Editing a nanobody against dihydroorotate dehydrogenase

The target is dihydroorotate dehydrogenase, or possibly one domain of it: MLIYKILRSDEWAALQAAGETLGAPVDLADGYIHFSTAETVAATAAKYFTDETGLWLLAVDVDACGAALKWEPARDTLFPHLYRSLSLAEVVWAKPLPLGDDGHIFPEL

The starting nanobody, numbered sequentially along the chain like the target, is: QVQLQESGGGLVQPGGSLRLSCAASGSISSDGNWGWYRQTPGNQRELVATINFLSSMKYADSLKGRFTISRENAENTVYLQMNSLKPEDTAIYYCKYISYSEYGPVEEYWGQGTQVTVSS

The two are predicted to dock like this:
Amino acid sequence: MLIYKILRSDEWAALQAAGETLGAPVDLADGYIHFSTAETVAATAAKYFTDETGLWLLAVDVDACGAALKWEPARDTLFPHLYRSLSLAEVVWAKPLPLGDDGHIFPEL
Amino acid sequence: QVQLQESGGGLVQPGGSLRLSCAASGSISSDGNWGWYRQTPGNQRELVATINFLSSMKYADSLKGRFTISRENAENTVYLQMNSLKPEDTAIYYCKYISYSEYGPVEEYWGQGTQVTVSS
């Protein structure tokens, strides 16, 4: 099972340079890294990344996350929250997330 | 269709070494991700080591540098070198392969596992 993180290009570059990240500013403020599922990531992009370019979509394997990954209620469903840094080694793919006419264009999830 | 086969498990004395291998049948991408996991009875499978498509490596903190993951892309094989083995390393060890395909779902394969027993 894969979970997804949208990063801005400078955040993705920082993860690659450091080998790990504590997340975006909101993740630092909340004390855990917010992820999305295949079912929720498009809504996340529409709500929090409206009209933004230079985005990257990262896929992370749930099996590699271990006990630090918790499924917690937000809105009307459970969301994966990582209670530690994300290691670059946990990313199974990274792709540009381009902006199209009707929102961001996602690869097959 | 890809099948993963682990080998190199067995019985070893404390302080000994083993090298686990996992070979994939069929064609796999050099851009895929390999992992080793282990499981003891009554517990969840835990990460041992990964090497991802960027050649970035992660090890479980509990290993204290005793284990090394490596891969041989020409042979579609991942390895786990296990040194300074301890009785707590006794488990079934599983290899995992995961890759992304632009034209289909993510490919995910597990091996059937190999037993490692470290007896005091």

All structures and changes in binding described here are computational predictions, and none has been checked by experiment.

The first trial changes the binder's asparagine 52 to arginine in CDR2 and glutamate 108 to arginine in CDR3. Predicted affinity is far lower than for the starting design, which serves as the baseline. Asn52 hydrogen bonds to the backbone of target Leu88 and Val91 and rests against Ala89, a close fit that a long arginine is unlikely to reproduce. Reversing the charge at binder position 108 could in principle relieve repulsion from target Asp61 and Asp63. However, the variant has no reliable binding position, and the two effects cannot be separated.

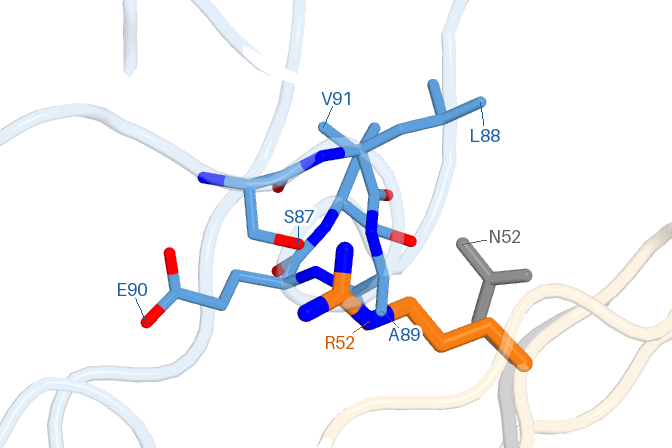
Asparagine 52 to arginine, overlaid on the earlier pose near target Ser87 to Val91, with the old side chain gray, the new one orange and target residues blue. The close-ups each come from a single predicted structure, whose polar contacts are dashed; some don't hold up in repeat predictions, and the text doesn't count them.

The second trial changes phenylalanine 53 to arginine in CDR2, and computed binding goes down sharply. The binder's Phe53 lies against target Val91, Val92 and Trp93. A charged, flexible side chain is probably a poor partner for this hydrophobic stretch, and no convincing complex forms.

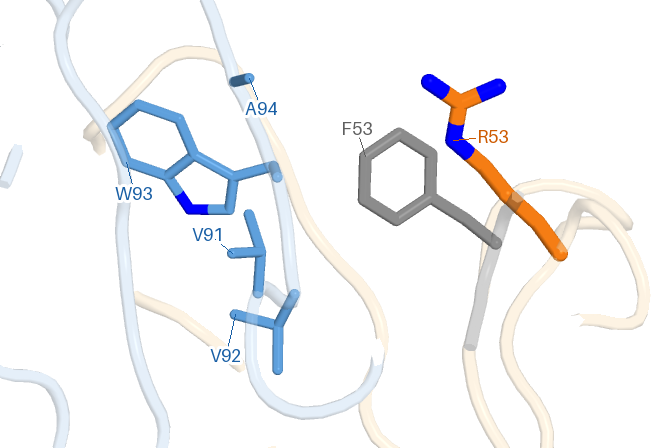
Phenylalanine 53 to arginine, overlaid on the earlier pose near target Val91 to Ala94.

The third trial makes two CDR2 edits, threonine 50 to valine and asparagine 52 to tyrosine. The variant is predicted to bind much more weakly, and its placement is uncertain. Thr50 only grazes target Ala89, and valine is similar in size. The likelier cause is the replacement of Asn52's small, hydrogen-bonding amide with a bulky ring, although neither edit is tested alone.

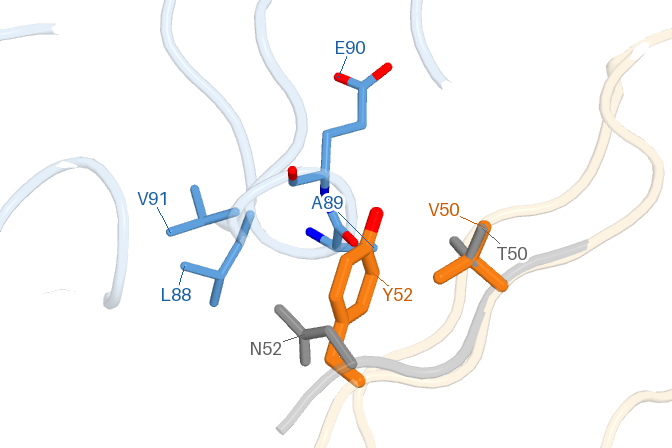
Asparagine 52 to tyrosine and threonine 50 to valine, overlaid on the earlier pose near target Leu88 to Val91.

Phenylalanine 53 to leucine and, in CDR3, tyrosine 100 to asparagine make up the fourth trial. Together they are predicted to diminish binding greatly. The baseline has two rings on target Trp93, with Phe53 also covering Val91 and Val92 and Tyr100 reaching Lys95. Removing both may leave too little hydrophobic contact, but without a dependable pose the loss cannot be assigned to either.

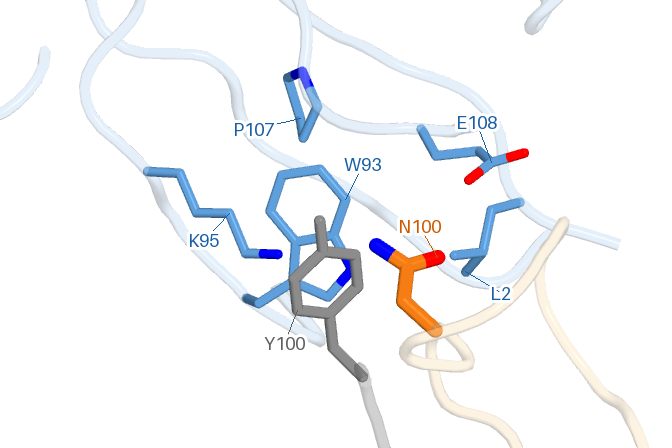
Tyrosine 100 to asparagine, with target Leu2, Trp93, Lys95, Pro107 and Glu108.

The fifth trial changes serine 56 to alanine in CDR2 and tyrosine 100 to leucine. Computed binding goes up. Ala56 keeps the serine's contact with target Leu88 and Ala89 but loses its hydrogen bond to the Ala89 backbone. Leu100 only brushes Val92 and Trp93, whereas the tyrosine lay against Trp93 and Lys95. These reduced contacts do not explain the gain. Both edits enter the baseline.

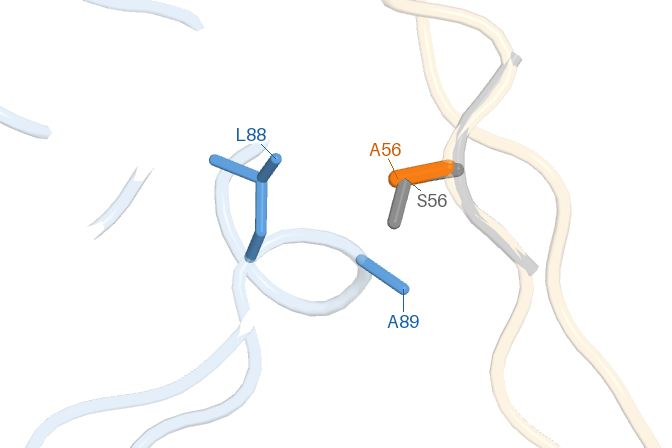
Serine 56 to alanine, beside target Leu88 and Ala89.

In the sixth trial, lysine 96 to tyrosine in CDR3 gives a far lower predicted affinity. The binder's Lys96 forms salt bridges with target Asp61 and Asp63. A neutral ring cannot balance these charges, which probably explains why the variant finds no well-defined position.

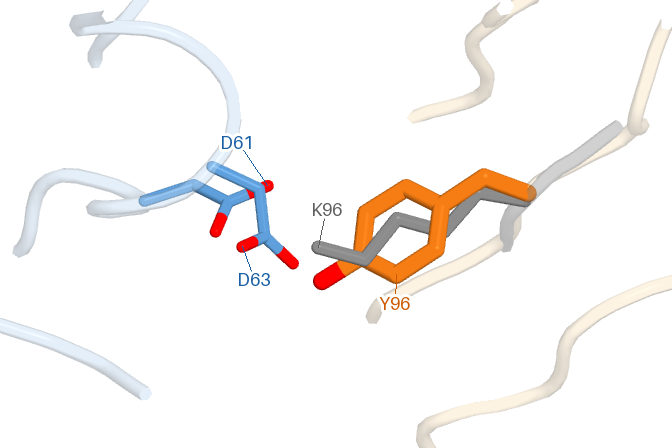
Lysine 96 to tyrosine, overlaid on the earlier pose near target Asp61 and Asp63.

The seventh trial changes asparagine 52 to leucine alone. Computed binding goes down steeply, again with no trustworthy pose. Leucine is close to asparagine in size, but its side chain cannot hydrogen bond to the backbone of target Leu88 and Val91. This suggests that the position needs the amide's polar atoms as well as a compact shape.

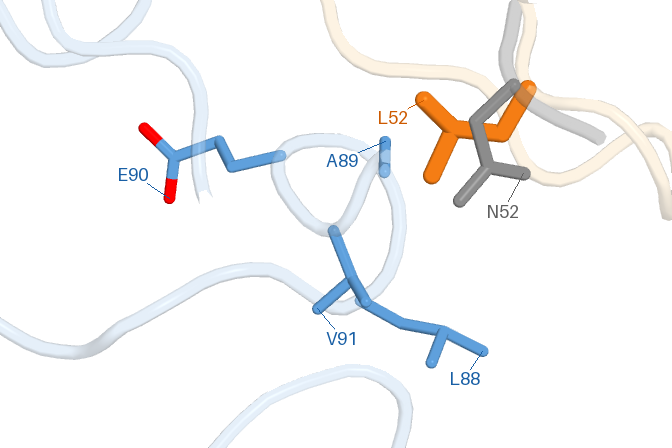
Asparagine 52 to leucine, overlaid on the earlier pose near target Leu88 to Val91.

Tyrosine 103 to glycine in CDR3, the eighth trial, is predicted to boost binding. The tyrosine makes only glancing contact with target Glu108, and the glycine has no lasting contact. Nearby, however, binder Ser101 now settles against target Trp93 and hydrogen bonds to Lys95 through its side chain instead of its backbone. Glycine's flexibility may let the loop sit more comfortably. The edit joins the baseline.

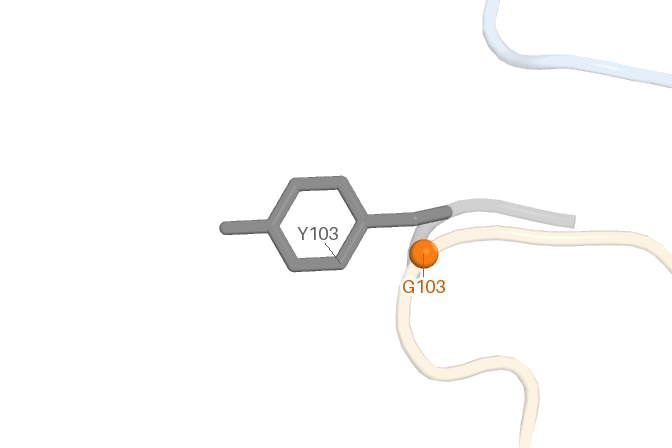
Tyrosine 103 to glycine, with no target residue close enough to be drawn.

The ninth trial changes leucine 100 to valine and the binder's glutamate 108 to phenylalanine. Predicted affinity is much lower. Val100 touches target Trp93, which Leu100 does not steadily reach in this baseline. Phe108 lies against target Met1 and Leu2 and removes a negative charge near Asp61 and Asp63. Meanwhile, binder Ser101 loses its contacts with Trp93 and Lys95, so the local gains may come at the expense of the loop's overall fit.

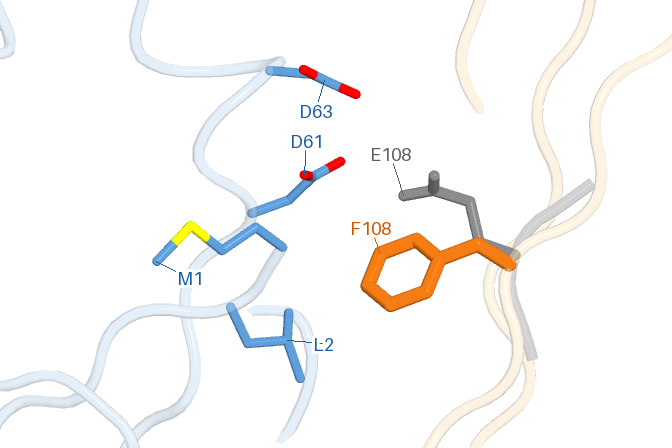
Binder glutamate 108 to phenylalanine, with target Met1, Leu2, Asp61 and Asp63.

The tenth trial combines phenylalanine 53 to serine with valine 106 to isoleucine in CDR3. The design is predicted to bind far more weakly and cannot be placed with confidence. Isoleucine adds just one carbon where Val106 meets target Leu2, whereas serine removes the whole ring covering Val91 to Trp93. The lost ring is the more plausible cause, though this pairing does not prove it.

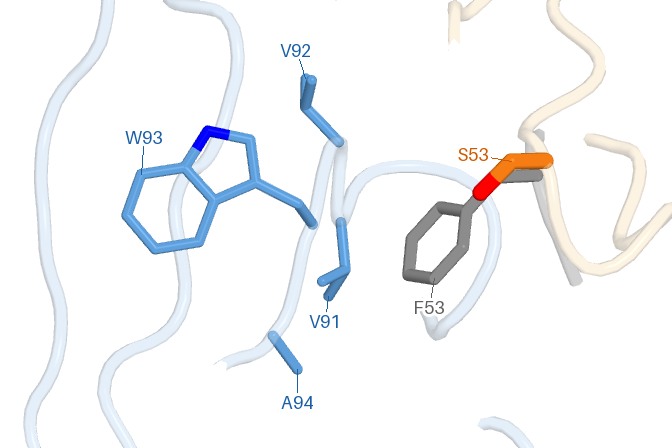
Phenylalanine 53 to serine, with target Val91 to Ala94.

The eleventh trial changes methionine 57 to isoleucine in CDR2 and proline 105 to arginine in CDR3. This variant is predicted to bind more tightly. Either residue at 57 hardly reaches target Ala89. Arg105 keeps the proline's contact with target Glu108 and Leu109 and adds both a salt bridge and a backbone-to-backbone hydrogen bond with that glutamate. Unlike proline, arginine offers a positive charge and a backbone NH.

The surrounding loop also rearranges. Binder Leu100 settles on target Trp93, the backbones of Gly103 and Gly104 bond to Lys95 and Trp93 respectively, and Ser101 gives up its contacts. These changes point toward Arg105 without isolating it, and both edits are carried forward.

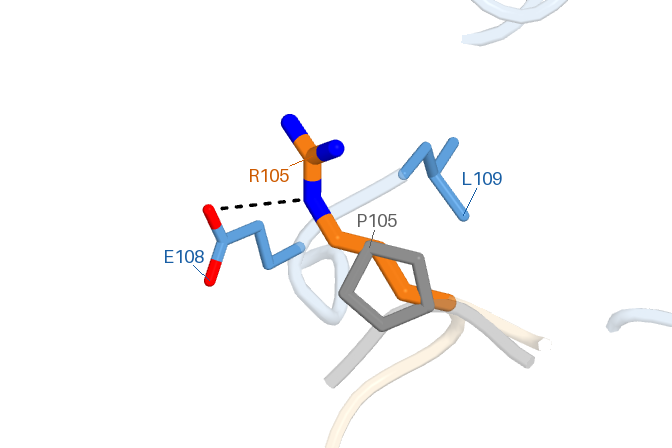
Proline 105 to arginine, beside target Glu108 and Leu109.

With glycine 104 to methionine in CDR3, the twelfth trial, computed binding goes down. Gly104 uses its backbone to hydrogen bond with target Trp93 and the backbone of target Glu108. Methionine lies against Trp93, Lys95 and Pro107 but loses both bonds, and binder Gly103 loses its bond to Lys95. The side chain seems to disturb a close backbone fit that is worth more than the added contact.

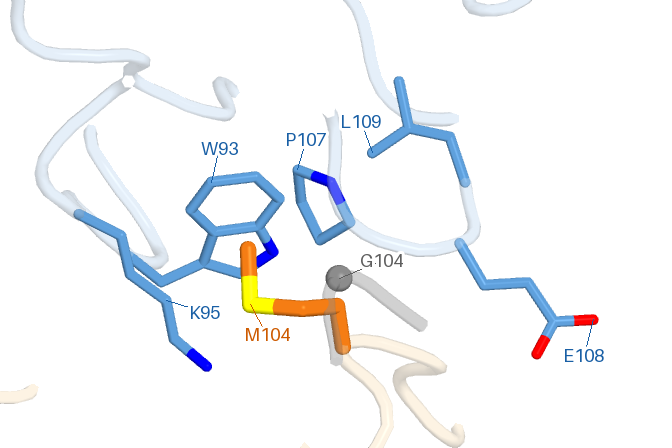
Glycine 104 to methionine, with target Trp93, Lys95 and Pro107 to Leu109.

The thirteenth trial returns alanine 56 to serine, and predicted affinity is essentially unchanged. Serine keeps the contact with target Leu88 and Ala89 and restores the hydrogen bond to the Ala89 backbone, while binder Arg105 gains one to the backbone of Leu109. Either small residue appears to suit position 56, hinting that the fifth trial's gain owed more to Leu100. The baseline keeps alanine.

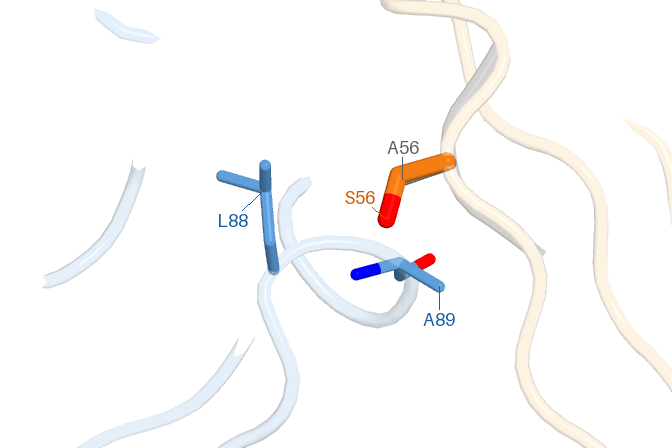
Alanine 56 to serine, beside target Leu88 and Ala89.

Alanine 56 to tryptophan, in the fourteenth trial, is predicted to diminish binding substantially. The ring retains target Leu88 and Ala89 and also reaches Gly19. Elsewhere, the binder's framework Tyr37 loses a hydrogen bond to the backbone of target Ala64, and the backbone bond to Lys95 passes from binder Gly103 to Glu102. Such distant changes suggest that the bulky ring shifts the whole binder.

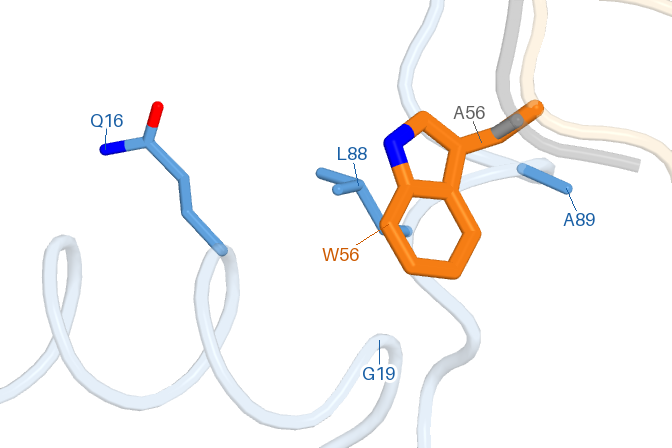
Alanine 56 to tryptophan, with target Gln16, Gly19, Leu88 and Ala89.

The fifteenth trial changes lysine 58 to alanine in CDR2 and leucine 100 to valine. Computed binding stays about level. Lys58 forms a salt bridge with target Glu90 but also sits near the positive Arg84, so removing it may cancel an attraction and a repulsion together. Ala58 just skims Ser87 and Ala89, and Val100 meets Trp93 as leucine does. In the framework, Tyr37 gains a hydrogen bond to target Asp61 and Leu47 contacts Ala64. Neither edit is kept, but valine's apparent tolerance here casts suspicion on Phe108 in the ninth trial.

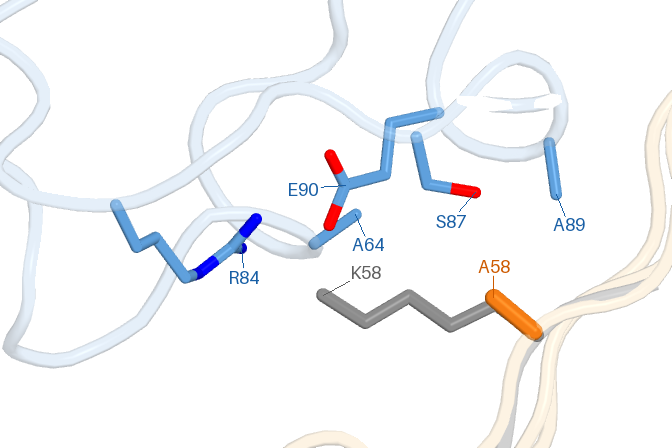
Lysine 58 to alanine, with target Ala64, Arg84, Ser87, Ala89 and Glu90.

The sixteenth trial changes arginine 105 to glycine, and predicted affinity is lower. The salt bridge and backbone hydrogen bond to target Glu108 disappear, along with the contact with Leu109, leaving only a faint touch on the glutamate. This single edit shows that the arginine itself contributes to the modelled binding.

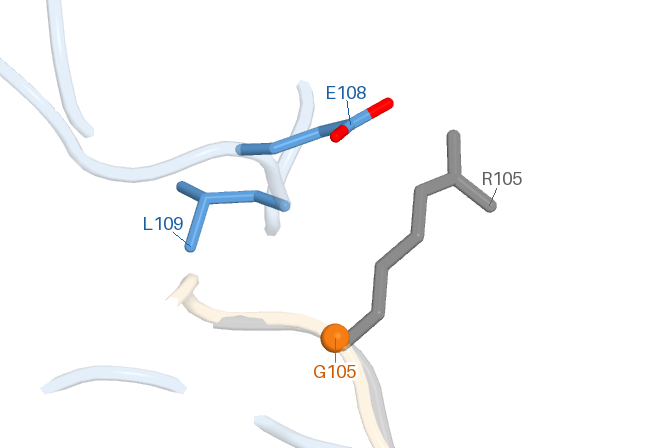
Arginine 105 to glycine, beside target Glu108 and Leu109.

Glycine 104 to leucine and arginine 105 to isoleucine form the seventeenth trial, and the variant is predicted to bind more weakly. Leu104 trades the glycine's hydrogen bonds for contact with target Trp93, Lys95 and Pro107, while Ile105 scarcely reaches target Glu108. Binder Gly103 loses its bond to Lys95, and the binder's own Glu108 loses one to the backbone of target Met1. Hydrophobic bulk appears to be a poor substitute for this polar network.

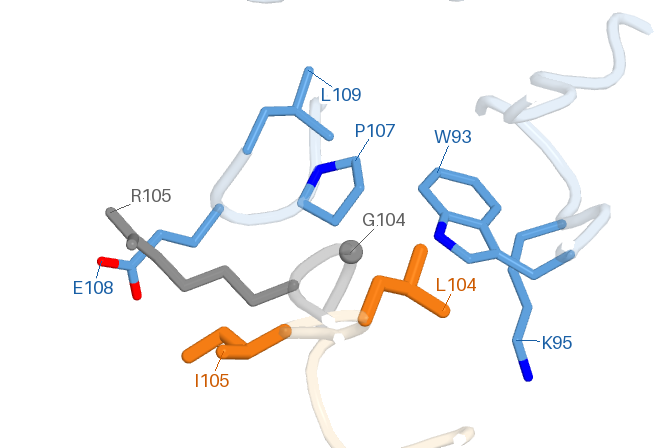
Glycine 104 to leucine and arginine 105 to isoleucine, with target Trp93, Lys95 and Pro107 to Leu109.

The eighteenth trial changes phenylalanine 53 to glutamate and glycine 104 to tryptophan. Computed binding goes down by a wide margin. Glu53 retains only a light touch on Val92 of the target's hydrophobic stretch. Trp104 keeps the backbone bond to target Trp93 and lies against that residue, Leu57, Lys95 and Pro107. However, binder residues 104 and 105 lose their backbone bonds to target Glu108, Gly103 its bond to Lys95, and Tyr37 its bond to Ala64. Both edits plausibly contribute.

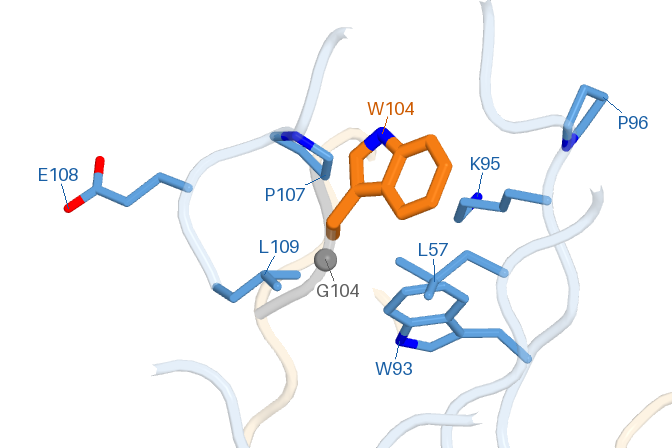
Glycine 104 to tryptophan, with target Leu57, Trp93, Lys95, Pro96 and Pro107 to Leu109.

In the nineteenth trial, glycine 104 to asparagine is predicted to diminish binding. Asn104 hydrogen bonds to target Lys95 and contacts it and Pro107. Yet the glycine's backbone bonds are lost, as are those from binder Gly103 to Lys95 and from Arg105 to target Glu108. Since polar and hydrophobic replacements alike disrupt the network, the position probably benefits from having no side chain.

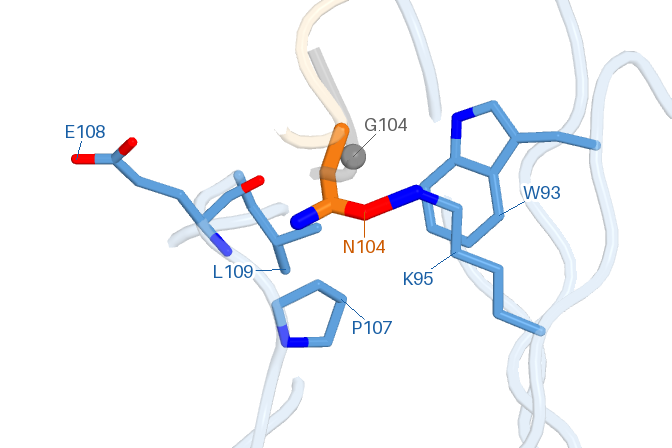
Glycine 104 to asparagine, with target Trp93, Lys95 and Pro107 to Leu109.

The best design is therefore the baseline from the eleventh trial, carrying Ala56, Ile57, Leu100, Gly103 and Arg105. It has a confidently modelled interface and is predicted to bind much more tightly than the starting nanobody: QVQLQESGGGLVQPGGSLRLSCAASGSISSDGNWGWYRQTPGNQRELVATINFLSAIKYADSLKGRFTISRENAENTVYLQMNSLKPEDTAIYYCKYISLSEGGRVEEYWGQGTQVTVSS

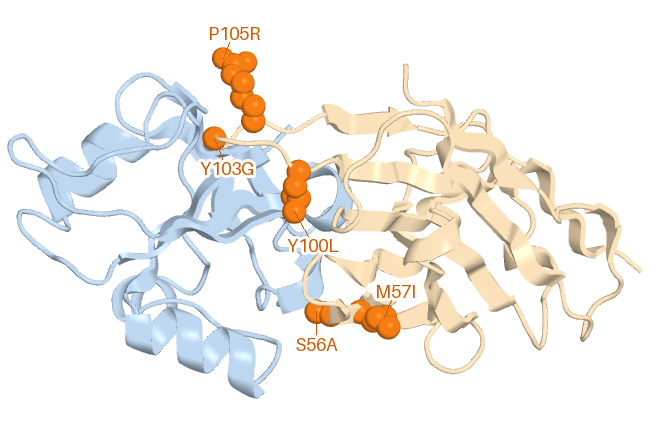
The whole final complex, with the target pale blue, the binder pale orange and side chains that differ from the start as orange spheres.

The predictions favor three anchors on the binder: Asn52 bonding to the backbone of target Leu88 and Val91, Phe53 covering the hydrophobic Val91 to Trp93, and Lys96 pairing with Asp61 and Asp63. Every variant that alters one of them has a much lower predicted affinity. Around these anchors, they favor a small alanine or serine at 56 and a modest hydrophobic residue at 100, against target Trp93. In the CDR3 loop, glycines at 103 and 104 appear to let the backbone approach the target, while arginine at 105 complements target Glu108. The changes to avoid are a charge at 53, bulk at 56, a side chain at 104 and, less certainly, an aromatic ring at binder position 108. On this target, added side-chain contact is generally not predicted to repay the loss of backbone hydrogen bonds.